Interviewer: The target is a DUF1232 domain-containing protein from Cytophagales: MRNRTDDFLTKVLQFINKEEAEDIAQKPGEIDQLVDKSKRKMTSVKGKQKVNFKDFFFHLTTFQRLLRAYARKEYPSLPWKSLLSIIGAILYFINPLDLIPDFIPAIGLIDDITLLAWVYKSIAGDVARFEVWEQNRRIAHN

The starting nanobody, numbered sequentially like the target, is: EVQLVESGGGVVQPGGSLRLSCVASRIDYDINLMAWYRQTPGNQRDWLATISYLGGTEYADSVKGRFTVSRDNAKNTVYLQMNSLRPEDTALYYCRDLIYEYWGQGTLVTVSS

Predicted structure:
């Protein structure tokens, strides 16, 4: 098993979270802007990519809905560490070259699709709780 | 349960080449951070190579320059091109998705004259 990948991804996420994600997480308007930026880039990537991106887009759109619900105080129960991880993964998706410091080796191994999947897996319990809440909300409004 | 299927193993002479494939058994699952390992009897599985979704790679020193990992995301498949094969490359070869921790069942490569 290649265990250095988890350590490396954790270091990347910690760097992103420490530098910018905390500032964004404290400001609902910044969270909304981040979601808007990620939607615009997602549309650009869809136009250039072939099939079999469905897990990536499913994870990304789930994070976008979760962040929006959090920013609007409709789903405030998301743990702070999970919020930062989601913001960090989306920041890296939007602008990966500007956020990875030069001192992190094997930078070519890390891409935004890999990091997003890793974050989704690492917080799968929190995502599942959000999805139950979201489905129950839709049933209640119908 | 096993979500990945390796193929392409076989018997080859020293100096020869083989190309292994690993495909997800379900269309609803996209392979992501993929790695190749090998195992000889009585030993632990040895890491060989890793490839990220967009094609970033890393190799173990023991195979660098001889093995190449690649992928075709449209086919949900990862490959291991093995060149300049040696008898010590004889092993059961496995692929693994490092994000979801799935293993394949393995494909046997035998290098002998």
């Amino acid at each position: 098993m290649r265990n250095r990948t988890d350590d490396f991804l954790t270091k990347v996420l910690q760097f992103i979270n420490k530098e910018e994600a905390e500032d964004i997480a404290q400001k609902p308007g910044e969270i909304d802007q981040l979601v808007d930026k990620s939607k615009r880039k997602m549309t650009s990537v869809k136009g250039k990519q072939k099939v079999n991106f469905k897990d990536f887009f499913f994870h990304l759109t789930t994070f976008q809905r979760l962040l929006r619900a959090y920013a609007r105080k409709e789903y405030p129960s998301l743990p702070w560490k999970s919020l930062l991880s989601i913001i960090g993964a989306i920041l890296y998706f939007i602008n990966p070259l500007d956020l990875i410091p030069d001192f992190i080796p094997a930078i070519g191994l890390i891409d935004d699709i890999t990091l997003l999947a890793w974050v989704y897996k690492s917080i799968a319990g929190d995502v599942a709780r959000f999805e139950v809440w979201e489905q129950n909300r839709r049933i209640a409004h119908n | 349960e096993v979500q990945l299927v390796e193929s392409g193993g076989g018997v080859v002479q020293p100096g020869g080449s083989l190309r292994l494939s690993c495909v997800a058994s379900r269309i609803d699952y996209d392979i992501n951070l993929m790695a190749w390992y090998r195992q000889t009897p009585g030993n632990q599985r040895d890491w060989l190579a890793t490839i990220s979704y967009l094609g970033g790679t890393e190799y173990a020193d023991s195979v660098k320059g001889r093995f190449t990992v690649s992928r075709d995301n449209a086919k949900n498949t990862v490959y291991l091109q093995m060149n300049s094969l040696r008898p010590e490359d004889t092993a059961l070869y496995y692929c693994r998705d490092l994000i979801y921790e799935y293993w394949g069942q393995g494909t046997l490569v035998t290098v002998s004259s």

Designer: All structures and outcomes here are computed predictions, not measurements.

Interviewer: The first candidate has D30K and G55H. In CDR1, D30 touches target N52 and hydrogen-bonds to target D55 despite their shared charge; in CDR2, G55 grazes target D111. Is predicted binding gained or reduced?

Designer: Reduced. No reliable pose emerges to explain why, and the starting design remains the baseline.

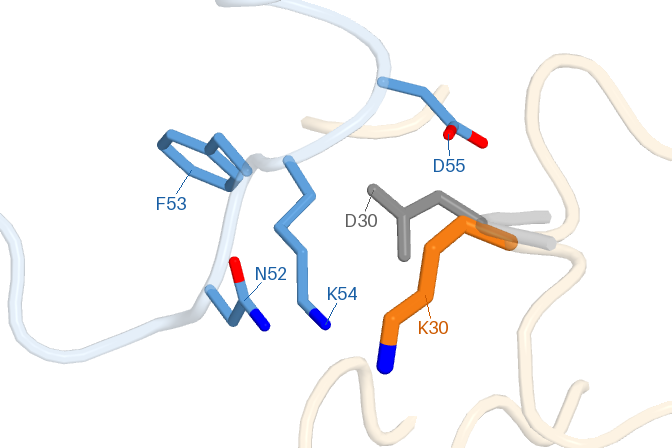
D30K beside target N52 and D55, with the old side chain gray, the new one orange and target residues blue. Throughout, dashed lines are the polar contacts of just the one model drawn; the text counts only contacts that most of the models share.

Interviewer: In CDR2, L54 lies against target D111 and I113, and T57 brushes target L109. Are L54Y and T57I deleterious?

Designer: Yes, strongly so in the prediction. Tyrosine may be too bulky there, but the swaps aren't separated.

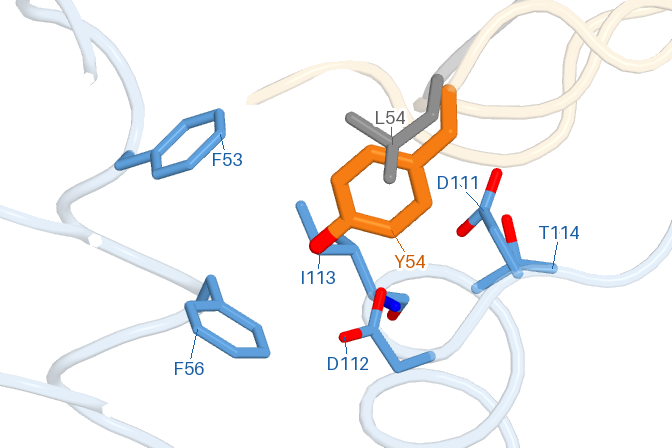
L54Y overlaid on the baseline pose, near target D111 and I113.

Interviewer: Next come G56S, E58F and I99Y. G56 skims target G108 and L109, E58 forms a salt bridge with target R4, and CDR3's I99 rests on target A117, W118 and K121. Is this a worse binder?

Designer: Yes, it's predicted to bind far worse. Phenylalanine cannot keep the salt bridge, which may contribute.

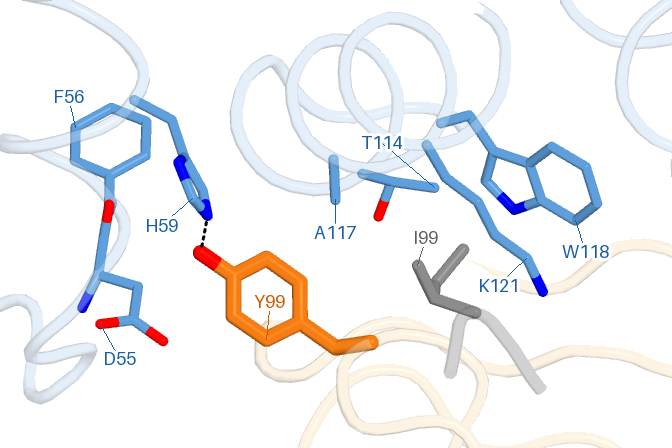
I99Y with target A117, W118 and K121.

Interviewer: D30I alone replaces the aspartate beside target N52 and D55. What is the expected effect?

Designer: It's expected to enhance binding, and it becomes the baseline. Isoleucine gives up the hydrogen bonds and sits against target D55. Relief of charge repulsion probably helps. Lysine also removes that repulsion, but its effect is entangled with G55H.

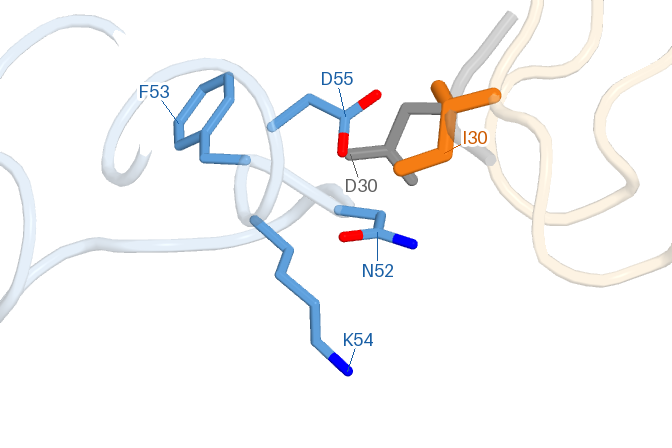
D30I beside target N52 and D55.

Interviewer: CDR1's N32 hydrogen-bonds to target T114, and E58 pairs with target R4. Do N32Q and E58F leave affinity intact?

Designer: No, predicted affinity drops sharply. Losing the charge pair is again plausible, though the longer glutamine could also misplace its hydrogen bond.

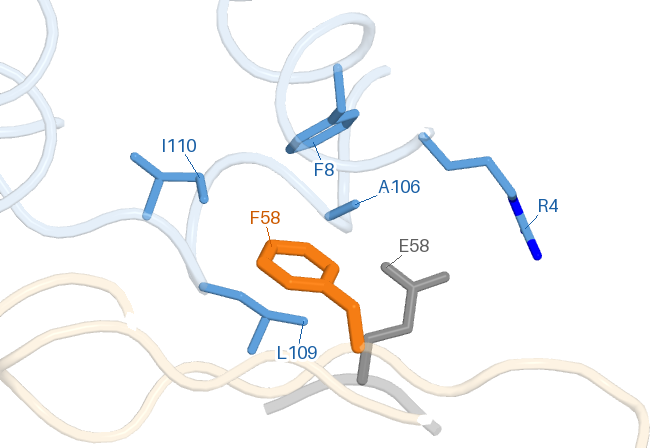
E58F near target R4, A106 and L109.

Interviewer: Binder Y53 contacts target F53 and I113 and hydrogen-bonds to target N52's backbone. Does Y53T, with E58M opposite target R4, make the binder less effective?

Designer: Yes, much less effective as modelled. Giving up both the aromatic ring and the acid likely removes useful packing and attraction.

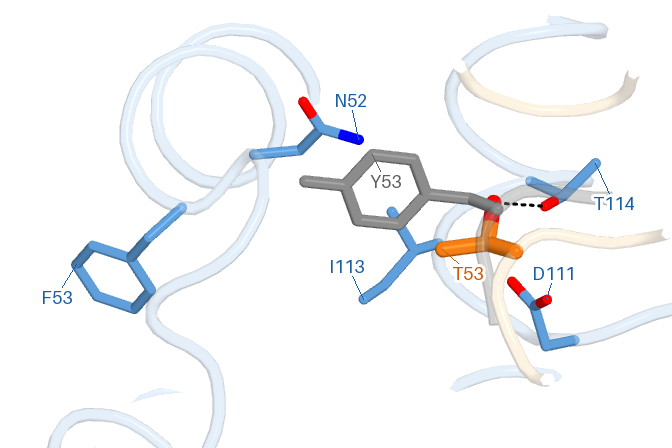
Y53T among target N52, F53 and I113.

Interviewer: L54V alters the contact with target D111 and I113, and I99P the one with target A117, W118 and K121. Is binding gained or reduced?

Designer: Greatly reduced, by prediction. Both side chains get shorter and may no longer reach, but there's no dependable pose to check.

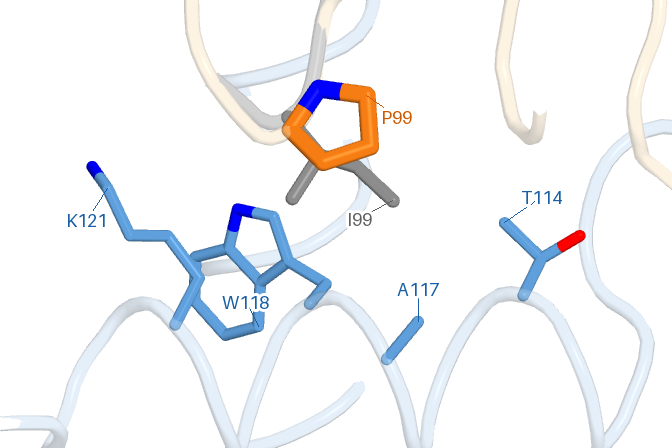
I99P overlaid on the baseline pose, near target A117, W118 and K121.

Interviewer: I30 leans on target D55, and CDR3's L98 on target T5. Are I30D and L98W deleterious?

Designer: Yes, the computed loss is large. Restored repulsion with target D55 would fit, and tryptophan's bulk may add to it.

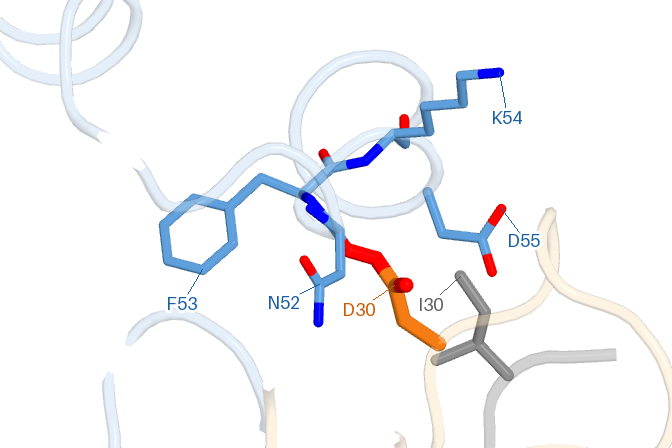
I30D beside target N52 and D55.

Interviewer: L54W and I99F put rings where aliphatic side chains meet target I113 and W118, respectively. Is this binder worse than the baseline?

Designer: Yes, it's modelled to bind far worse. Crowding at either site is possible, though unconfirmed.

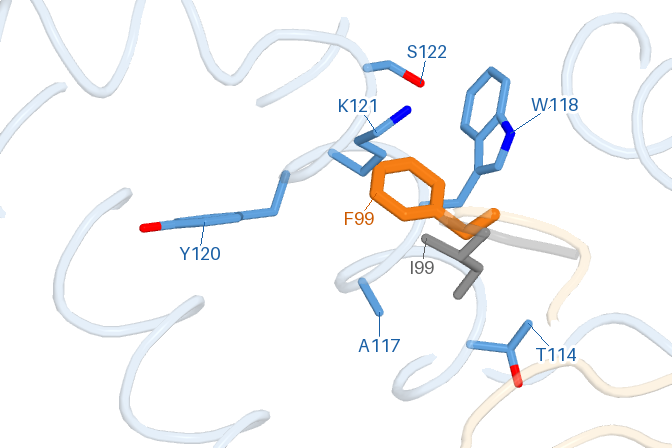
I99F overlaid on the baseline pose, near target W118 and K121.

Interviewer: L33, T50 and L98 all touch target T5, with L33 also reaching target T114 and T50 target L109. What should we expect from L33N, T50S and L98Y?

Designer: They're expected to diminish binding greatly. Together they may disturb the packing around target T5, but no swap can be singled out.

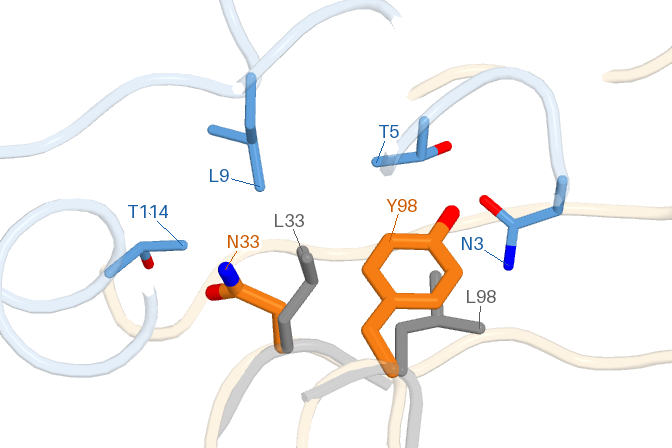
L33N and L98Y overlaid on the baseline pose, near target T5 and T114.

Interviewer: Y53F removes the hydroxyl from the ring that hydrogen-bonds to target N52, and E58D shortens the partner of target R4. Is affinity intact?

Designer: Predicted affinity actually increases, so both swaps join the baseline. Binder F53 loses that hydrogen bond but nestles against target N52, F53 and I113, keeping its backbone bonds to target D111 and T114. D58 still pairs with target R4. Keeping ring and charge seems to matter, though the contacts don't clearly explain the gain.

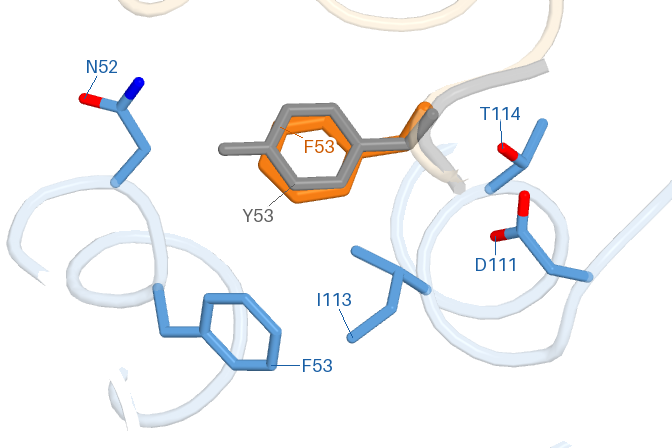
Y53F among target N52, F53 and I113.

Interviewer: L33 meets target T5 and T114, and L54 meets target D111 and I113. Do L33K and L54R make the binder less effective?

Designer: Yes, far less effective in the prediction. Burying a charge at binder position 33 could be costly, or arginine may fit poorly.

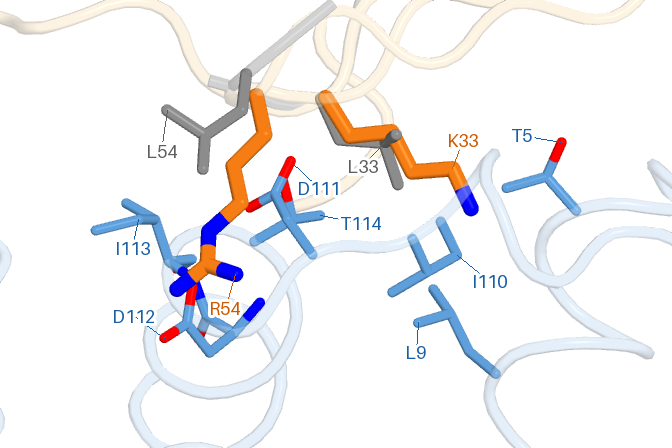
L33K and L54R overlaid on the baseline pose, near target T5, D111 and T114.

Interviewer: L54K replaces the leucine on target D111 and I113, and L98P the one on target T5. Is binding gained or reduced?

Designer: Gained, by prediction, and both are carried forward. Binder K54 keeps leucine's contacts and adds a salt bridge to target D112, while P98 still touches target T5. Elsewhere, L33 reaches target L9, I30 leaves target K54, and N32 touches target A117 and now bonds to target T114 through its backbone. Lysine plausibly suits this acidic patch by offering both a hydrocarbon stem and a positive tip, but proline may share the credit.

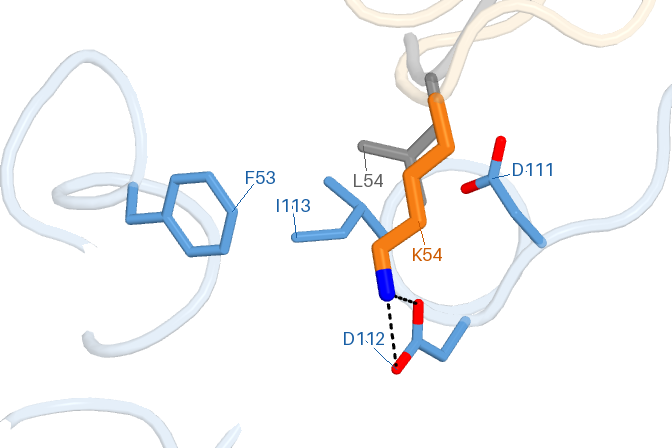
L54K with target D111, D112 and I113.

Interviewer: Binder K54 now pairs with target D112, and I99 lies along target A117, W118 and K121. Are K54L and I99H deleterious?

Designer: Yes, severely, as computed. Leucine cannot make that salt bridge, and histidine may pack less well than isoleucine.

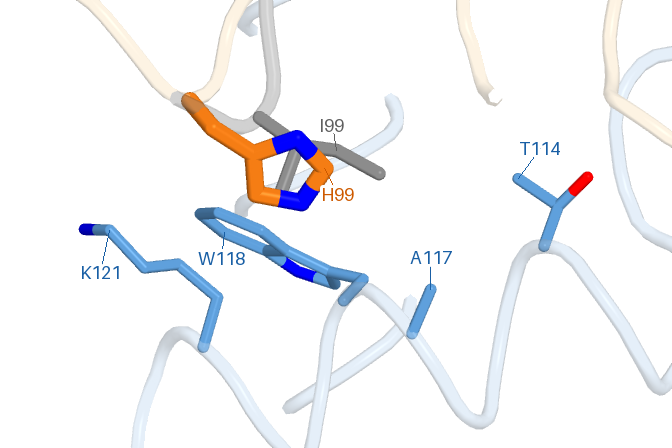
I99H overlaid on the baseline pose, near target A117, W118 and K121.

Interviewer: Take I31M, N32F and M34V in CDR1. N32 contacts target T114 and A117, while the other two have no steady target contact. Is this a worse binder?

Designer: No, it's predicted to bind better and becomes the baseline. F32 lies against target D55, I113 and A117. That broader packing may outweigh the loss of I30's and N73's contacts with target N52, and of hydrogen bonds from W47 to target T5 and position 32 to target T114. The other two swaps could help indirectly by shaping the loop.

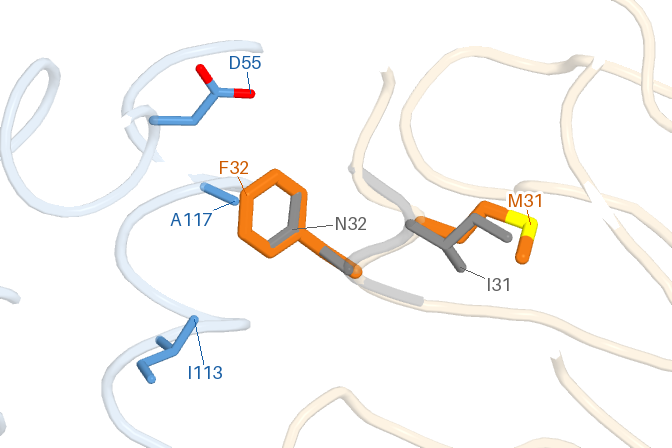
N32F and I31M, with target D55, I113 and A117.

Interviewer: I51 only grazes target L109, while D58 touches target A106 and L109 and pairs with target R4. What is the expected effect of I51V and D58Q?

Designer: They're expected to diminish binding greatly. V51 makes no steady contact, and Q58 merely brushes target F8. I99 gains contact with target A117, but I30, L33 and W47 lose target D55, L9 and N3, respectively. The missing salt bridge is the likeliest cause, since every candidate without an acid at position 58 fares badly.

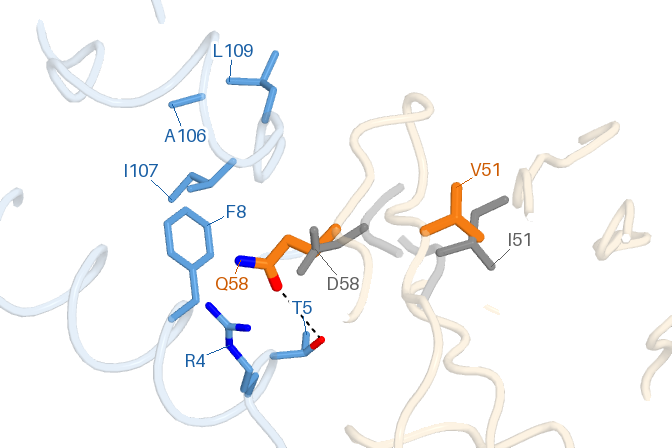
D58Q and I51V near target R4, F8 and L109.

Interviewer: Which design is best overall?

Designer: The one carrying D30I, I31M, N32F, M34V, Y53F, L54K, E58D and L98P. It's predicted to bind far better than the start, with a confidently modelled interface.

Its sequence is: EVQLVESGGGVVQPGGSLRLSCVASRIDYIMFLVAWYRQTPGNQRDWLATISFKGGTDYADSVKGRFTVSRDNAKNTVYLQMNSLRPEDTALYYCRDPIYEYWGQGTLVTVSS

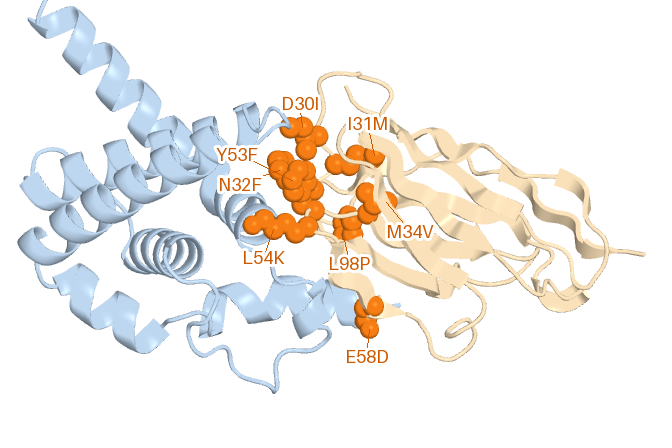
The final complex, with the target pale blue, the binder pale orange and side chains that differ from the start as orange spheres.

Interviewer: What does this target want from a binder?

Designer: The predictions favor complementary charges in CDR2: an acid at 58 for target R4, and lysine at 54 for target D112. Alongside them, binder S52 and the backbone of 53 and 54 hydrogen-bond to target D111.

They also favor nonpolar packing: phenylalanines at 32 and 53 around target I113, isoleucine at 30 against target D55, leucine at 33 on target L9 and T114, proline at 98 on target T5, and isoleucine at 99 on target W118 and K121.

They disfavor an acid at 30, a neutral residue at 58, polar residues at 33, losing the ring at 53, proline at 99, and aromatics at 54, 98 or 99. Only D30I appears on its own, so the other preferences are inferred from combined swaps.